User: The target is HutX, a heme utilization carrier protein from Rhodobacterales: MTTDTLDAPVAAPTTLAEALAANPTAALEDIARSAGTTPLAVLEALPAGEVTHLPGHHMVATLDDIAHWGEITFIVNTGPVILEVKAPFGGGTVANGMYNPKGKPISGHLNIEACARVAFVRRRLFSMETRSVQFYGQDGNCLFKVYLGRDEKRQLLAGQIAAFDALEARLKADTGHA

The starting minibinder is: MKEKLFKVEVRKDGYVDISMSKGSKEYKEFYELAKENGLVRDDGTVKMNLNQFVEMKRLLFGSDNDLFEFVN

The two are predicted to dock like this:
Amino acid sequence: MTTDTLDAPVAAPTTLAEALAANPTAALEDIARSAGTTPLAVLEALPAGEVTHLPGHHMVATLDDIAHWGEITFIVNTGPVILEVKAPFGGGTVANGMYNPKGKPISGHLNIEACARVAFVRRRLFSMETRSVQFYGQDGNCLFKVYLGRDEKRQLLAGQIAAFDALEARLKADTGHA
Amino acid sequence: MKEKLFKVEVRKDGYVDISMSKGSKEYKEFYELAKENGLVRDDGTVKMNLNQFVEMKRLLFGSDNDLFEFVN
Repeated sequence: MTTDTLDAPVAAPTTLAEALAANPTAALEDIARSAGTTPLAVLEALPAGEVTHLPGHHMVATLDDIAHWGEITFIVNTGPVILEVKAPFGGGTVANGMYNPKGKPISGHLNIEACARVAFVRRRLFSMETRSVQFYGQDGNCLFKVYLGRDEKRQLLAGQIAAFDALEARLKADTGHA
Repeated sequence: MKEKLFKVEVRKDGYVDISMSKGSKEYKEFYELAKENGLVRDDGTVKMNLNQFVEMKRLLFGSDNDLFEFVN
């Protein structure tokens, strides 16, 4: 018998929404693995008020805005590698189909065409509010995530909440008029 | 330099065994949050996989690995 790495399997319910509800501490990636699907499919099963899905062509505008948010946590999780960088996202330039961050310590090359989805996510984990902007590829795997920062009392930074909400609203409006 | 408060073993099956220095505020916070979320076994050990551990660690302590001793 092959089961998830948990003592009890992620519940094998009729729907992904039921799996999420039954497993409030499970990572989206772990639910996807147990269900034989993609992390994006699991994200799509979150209640509508907890996630806003936008086309991937908003990646550049999103990253340009995040460059003004101050300190965030940039996360890449490929399964075998979980990399977290707590730093400002420094913005970048667009050249040859790449978004090229130029800040420190976050620099590199992000393939714009690879991004099929930008998601604004409000998920309560371990009874704590979280907010993140997550970027998904065409295969349904997460490319990277940007988590909002917290103050010394573990509360989400109010300025970043405001920026998150404003960007979400702006990009939703842009998508509606495109 | 912060004292190492958590000994963490990442198992081949993907679970993380966490044992903790007794008496610290950080130990109590982590343990109580894990217990609240059904992640403590009957023998008192914390049961979670690597992704859950990384997320909980980030929520409680940020990306600060200085509190954690990772062992084989």

Where do they meet?

Model: The binder's second helix lies across target Ile75, Ile82, Leu125 and Met128, and both binder helices gather around Phe126 on a target loop. Target Asp30, Asn77, Glu84 and Arg154 offer polar contacts. All structures and binding outcomes here are computed, not measured.

User: The first trial is D13L, at a binder loop aspartate with no lasting target contact. Should I expect it to boost binding?

Model: No, expect no change. Leucine does not engage the target either, so the starting design remains the incumbent, the best so far.

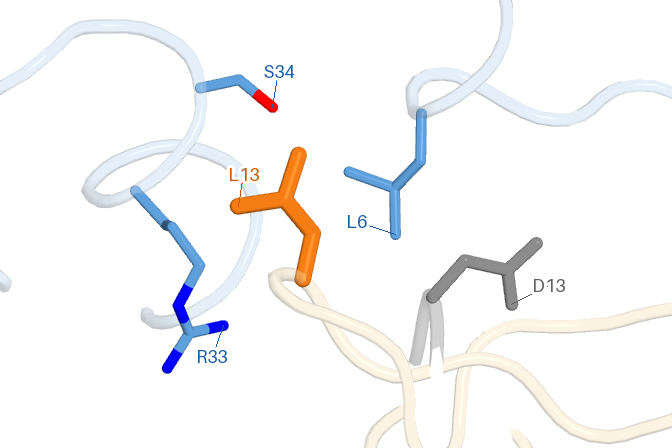
D13L near target Leu6, Arg33 and Ser34, with the old side chain gray, the new one orange and target residues blue. These views use one predicted model apiece and draw its polar contacts as dashes; the description keeps to bonds found in a majority of the models.

User: Binder Asn37, in the first helix, rests against target Thr25 and Phe126. Would N37H be expected to raise or lower binding?

Model: Raise it greatly, most likely. Histidine keeps both contacts and adds a hydrogen bond to target Ser127, while binder Arg58 settles against target Tyr147 and Thr73. A ring that can both pack and hydrogen-bond probably suits this partly aromatic, partly polar loop. N37H is carried forward.

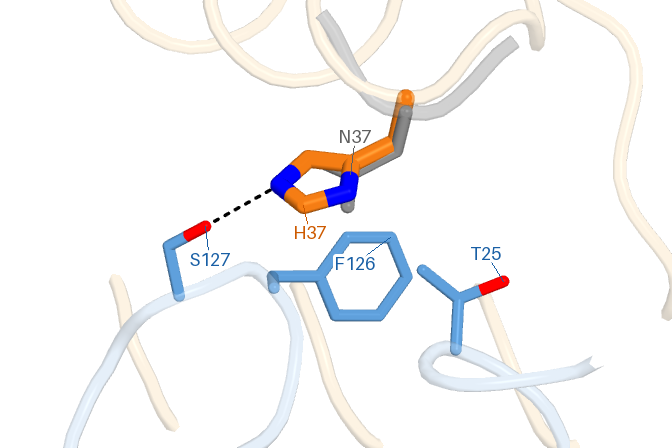
N37H beside target Thr25, Phe126 and Ser127.

User: Binder Leu59, in the second helix, touches target Leu125, Phe126 and Met128. Is the L59M variant worse than the incumbent?

Model: No, it is predicted to be equivalent. Methionine covers the same hydrophobic patch and reaches target Thr130 and Arg150, but binder His37 loses its hydrogen bond. Gains and losses may cancel, and leucine stays.

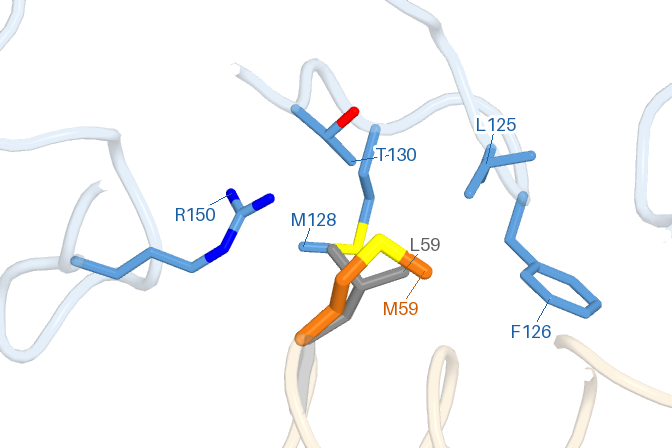
L59M among target Leu125, Phe126, Met128, Thr130 and Arg150.

User: Were the binder to carry L59Y at that same patch, how would it fare?

Model: Likely worse than the incumbent. Tyrosine meets target Met128, Arg150 and Arg154 but leaves Leu125 and Phe126. Its rigid ring seems to fit the patch less well than an aliphatic chain.

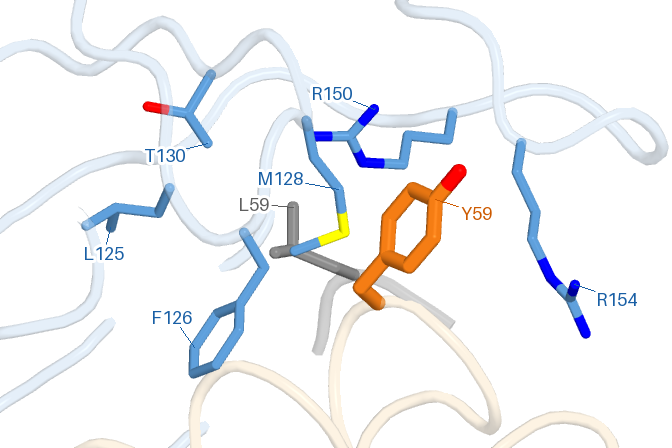
L59Y with target Leu125, Phe126, Met128, Arg150 and Arg154.

User: Binder Glu36, in the first helix, only grazes target Ser127. Is E36Q expected to harm binding?

Model: No, it is likely neutral. Glutamine finds no stable partner, and the charge here appears to matter little. The incumbent stands.

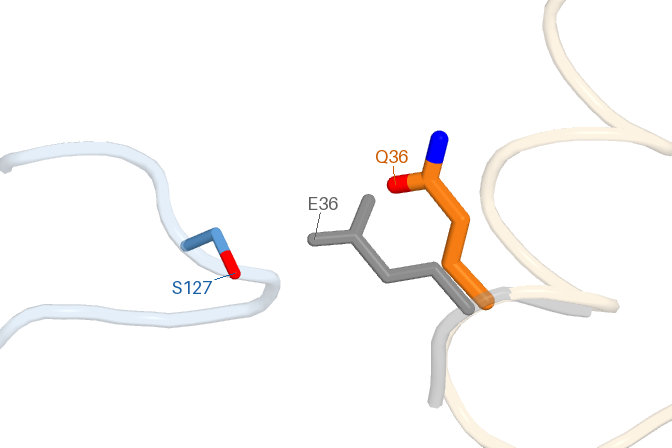
E36Q near target Ser127.

User: L59A shortens the binder leucine lying against target Leu125, Phe126 and Met128. Should I expect a boost?

Model: No, expect a decline. Of those three, alanine reaches only Leu125. Its backbone hydrogen-bonds to target Arg150, but the binder shifts, and its His37 loses hold of target Phe126 and Ser127. Leucine's bulk probably helps seat the helix.

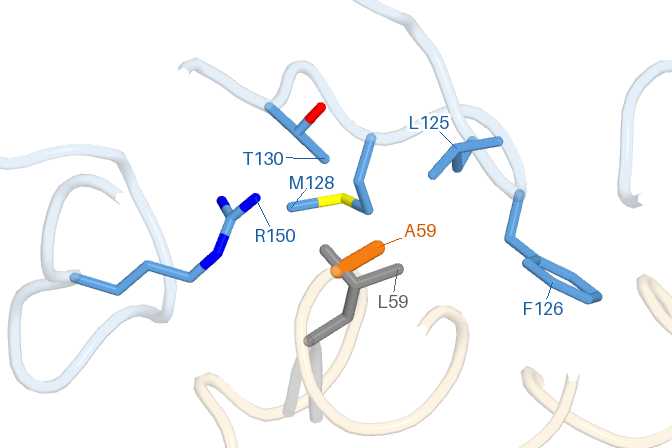
L59A with target Leu125, Phe126, Met128 and Arg150.

User: Binder Glu29 forms a salt bridge with target Arg154, while binder Asn51 touches target Ala27 and hydrogen-bonds to Asp30 and Asn77. Would E29Y and N51Y together be predicted to raise or lower binding?

Model: Lower it sharply, most likely. Binder Tyr29 makes no lasting contact. Binder Tyr51 spreads over target Glu29, Asp30, Asn77, Gly79 and Ile82 and bonds to the Gly79 backbone, but the original hydrogen bonds are gone. Extra packing apparently cannot replace the lost polar pairings, though the blame cannot be assigned to either substitution. Neither is kept.

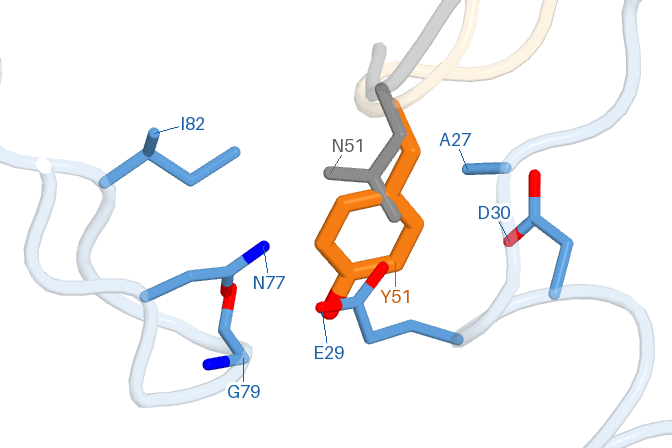
N51Y among target Ala27, Glu29, Asp30, Asn77, Gly79 and Ile82.

User: In the incumbent's second helix, Arg58 lies against target Thr73 and Tyr147. Is the R58M variant expected to be worse at binding?

Model: No, it is predicted to be better. Methionine keeps both partners, and binder Val54 gains contact with target Glu84. This strand surface may prefer a flexible nonpolar chain, which avoids the cost of partly burying a charge. R58M joins the incumbent.

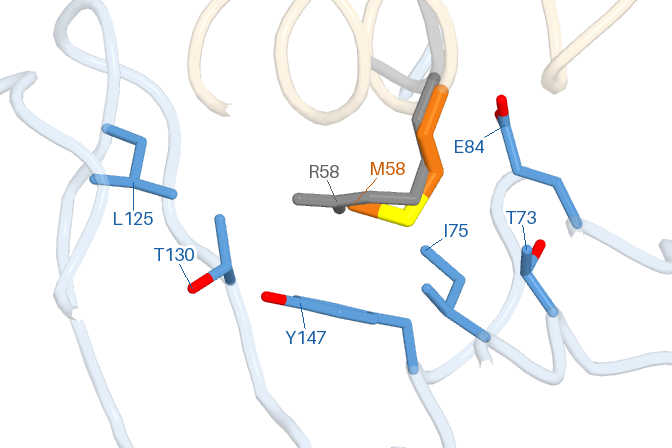
R58M with target Thr73, Ile75, Glu84 and Tyr147.

User: Binder Tyr27, in the first helix, has no regular target partner, and binder Asn49, on a strand, touches target Asp30. How would a binder carrying Y27Q and N49T fare?

Model: Likely better than the incumbent. Thr49 both touches and hydrogen-bonds to target Asp30, while Gln27 stays out of contact. Binder Arg41 also reaches target Asp4, and binder Lys47 pairs with target Asp7. The threonine hydroxyl is a plausible cause, but the trial does not separate the substitutions. Both are carried forward.

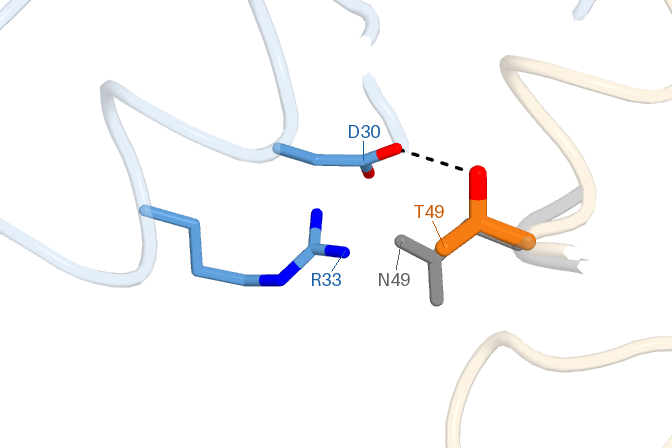
N49T beside target Asp30 and Arg33.

User: Binder Glu9, on the first strand, sits away from the target. Is E9R likely to be harmful?

Model: No, likely neutral. Arginine is also out of contact, which probably explains why reversing the charge matters so little. Glu9 stays.

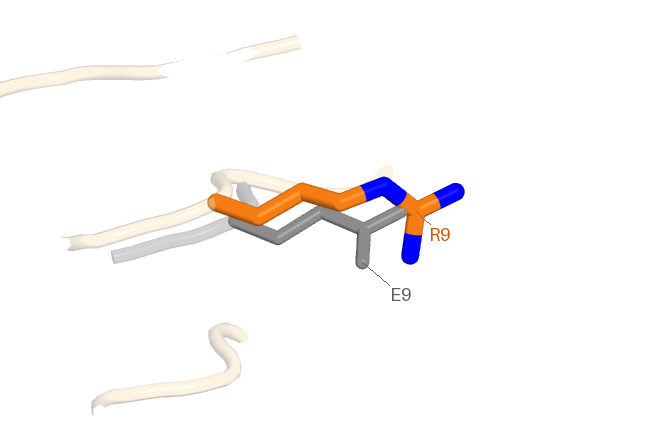
E9R, with no target residue near enough to draw.

User: Binder Lys57, in the second helix, forms a salt bridge with target Glu84. Should I expect K57N to boost binding?

Model: No, expect no change. Asparagine gives up the bridge, while binder His37 gains a hydrogen bond to the backbone of target Phe126. That may compensate, or the bridge may be worth little, as is common near solvent. Lys57 stays.

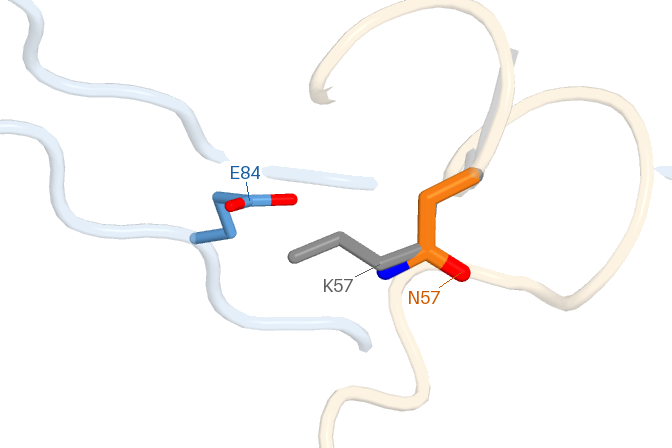
K57N near target Glu84.

User: Binder Leu33, in the first helix, leans on target Phe126. Would L33I be expected to raise or lower binding?

Model: Neither; it is predicted to leave binding unchanged. Isoleucine touches the same ring, so the different branching seems tolerated. The incumbent holds.

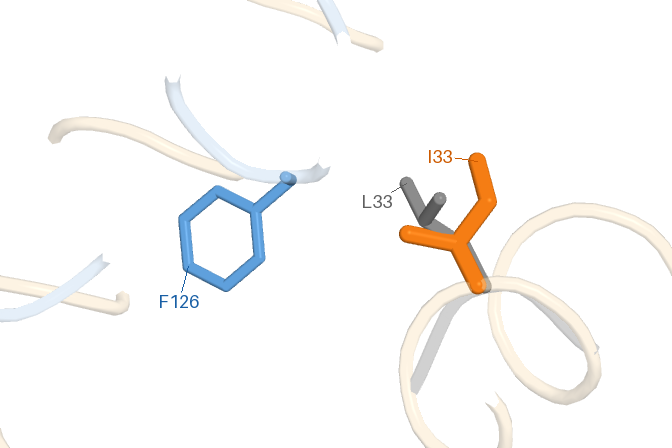
L33I beside target Phe126.

User: Binder Met58 rests on target Thr73 and Tyr147. Is the M58W variant worse than the incumbent?

Model: Yes, it is predicted to be worse. Tryptophan keeps both partners, adds target Thr130 and Arg150, and hydrogen-bonds to the backbone of target Leu148. These contacts do not explain the decline, though the large rigid ring may be awkward to accommodate.

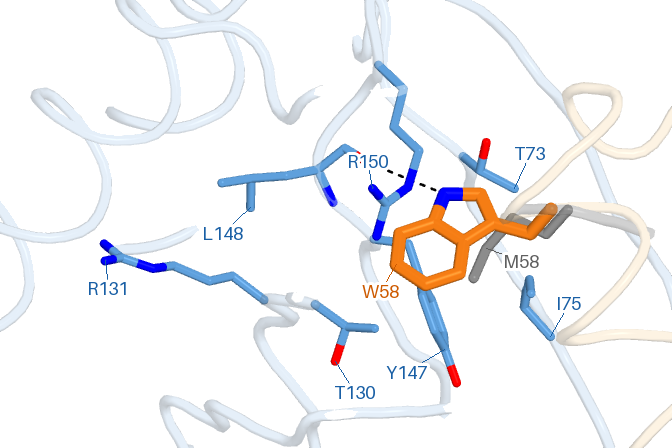
M58W among target Thr73, Thr130, Tyr147, Leu148 and Arg150.

User: How would the binder fare with L33K, which puts a charge where its leucine meets target Phe126?

Model: Likely on par with the incumbent. Lysine hydrogen-bonds to the backbone of target Phe126 and lies along Met128, perhaps an even trade for the ring contact. Leu33 is retained.

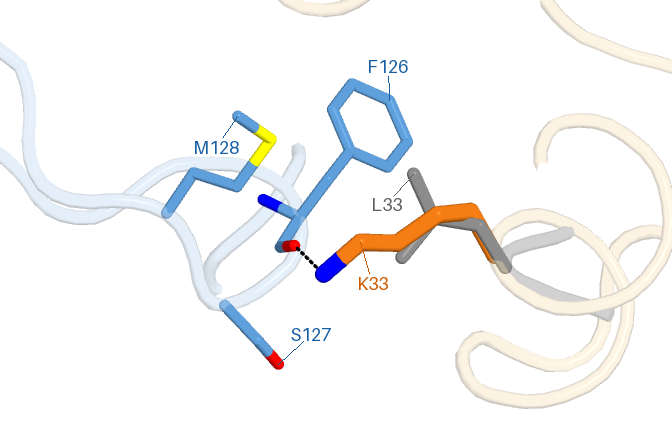
L33K with target Phe126, Ser127 and Met128.

User: Binder Gly38, in a loop, just brushes target Leu6. Is G38R predicted to hurt binding?

Model: No, it is likely neutral. The new arginine finds no lasting partner, and binder Arg41 lets go of target Asp4 at no apparent cost. Glycine stays.

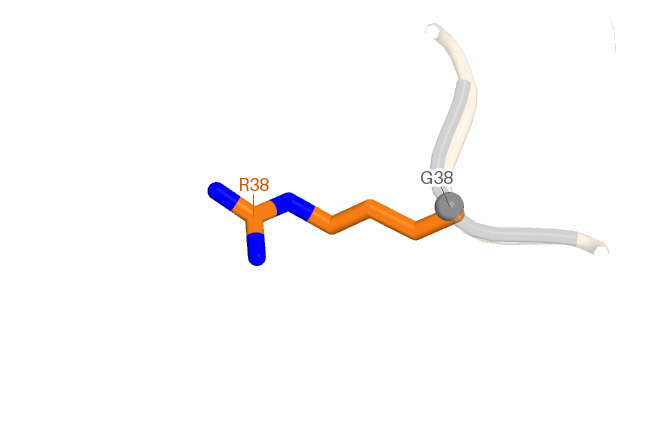
G38R, with no target residue within drawing range.

User: L33R also replaces the binder leucine against target Phe126. Should I expect a boost?

Model: No, expect no change. Like lysine, arginine bonds to the backbone of target Phe126 and touches Met128. Contacts with target Asp4, Leu6 and Asp7 drop away, suggesting that this stretch contributes little. The incumbent is unchanged.

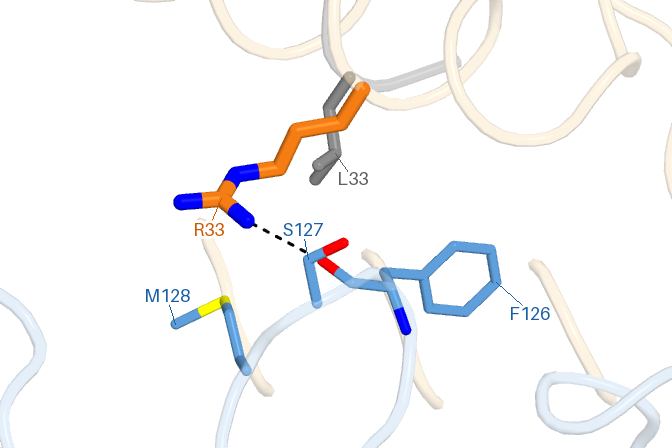
L33R with target Phe126, Ser127 and Met128.

User: Binder Leu50, at the start of the second helix, sits against target Ile82. Is L50F predicted to raise or lower binding?

Model: Most likely neither. Phenylalanine meets the same isoleucine, and its extra bulk finds no further partner, so leucine stays.

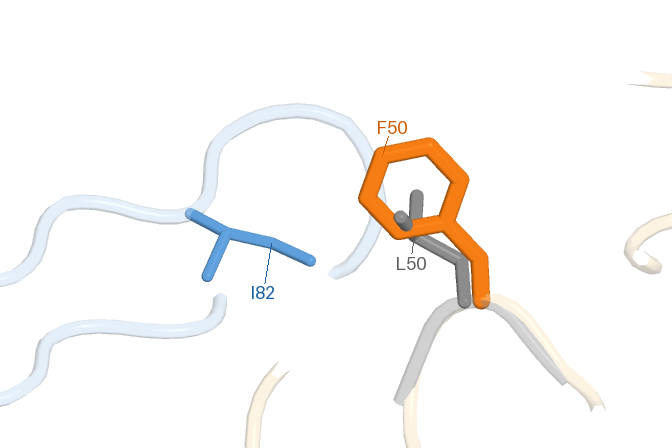
L50F beside target Ile82.

User: Which design ranks highest overall?

Model: The one carrying Y27Q, N37H, N49T and R58M. It is predicted to bind far better than the start, with a confidently modelled interface: MKEKLFKVEVRKDGYVDISMSKGSKEQKEFYELAKEHGLVRDDGTVKMTLNQFVEMKMLLFGSDNDLFEFVN

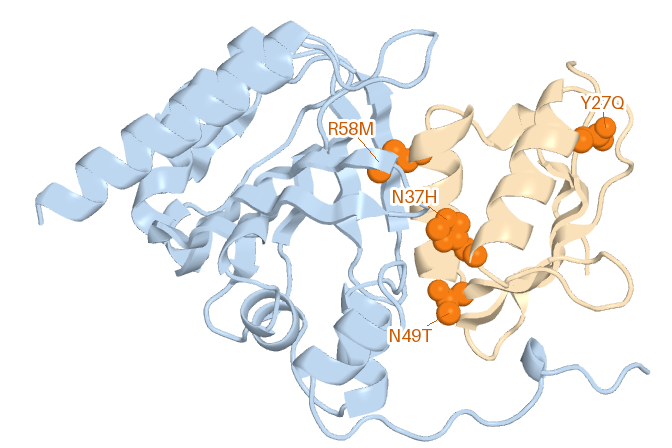
The final complex, with the target pale blue, the binder pale orange and the side chains that differ from the start as orange spheres.

User: What does this target want from a binder?

Model: The predictions favor a hydrophobic center built from medium-sized, nonaromatic side chains. That means methionine at binder position 58, against target Thr73 and Tyr147, and leucine or methionine at 59, against target Leu125, Phe126 and Met128. Binder Leu39 and Met56 help surround target Phe126, and histidine at 37, which both packs and hydrogen-bonds at that loop, gives the largest predicted gain.

Around that center, the favored design uses compact polar residues: binder Thr49 and Asn51 bond to target Asp30, and Asn51 also to target Asn77. It retains the salt bridge from binder Glu29 to target Arg154. Evidence for these three binder positions comes only from paired substitutions.

Binder positions 9, 13, 33, 36, 38, 50 and 57 tolerate the substitutions tried, without predicted gain. The predictions argue against alanine or tyrosine at 59, tryptophan or arginine at 58, and tyrosines at 29 and 51 together. A side chain that touches more of this target does not necessarily fit it better.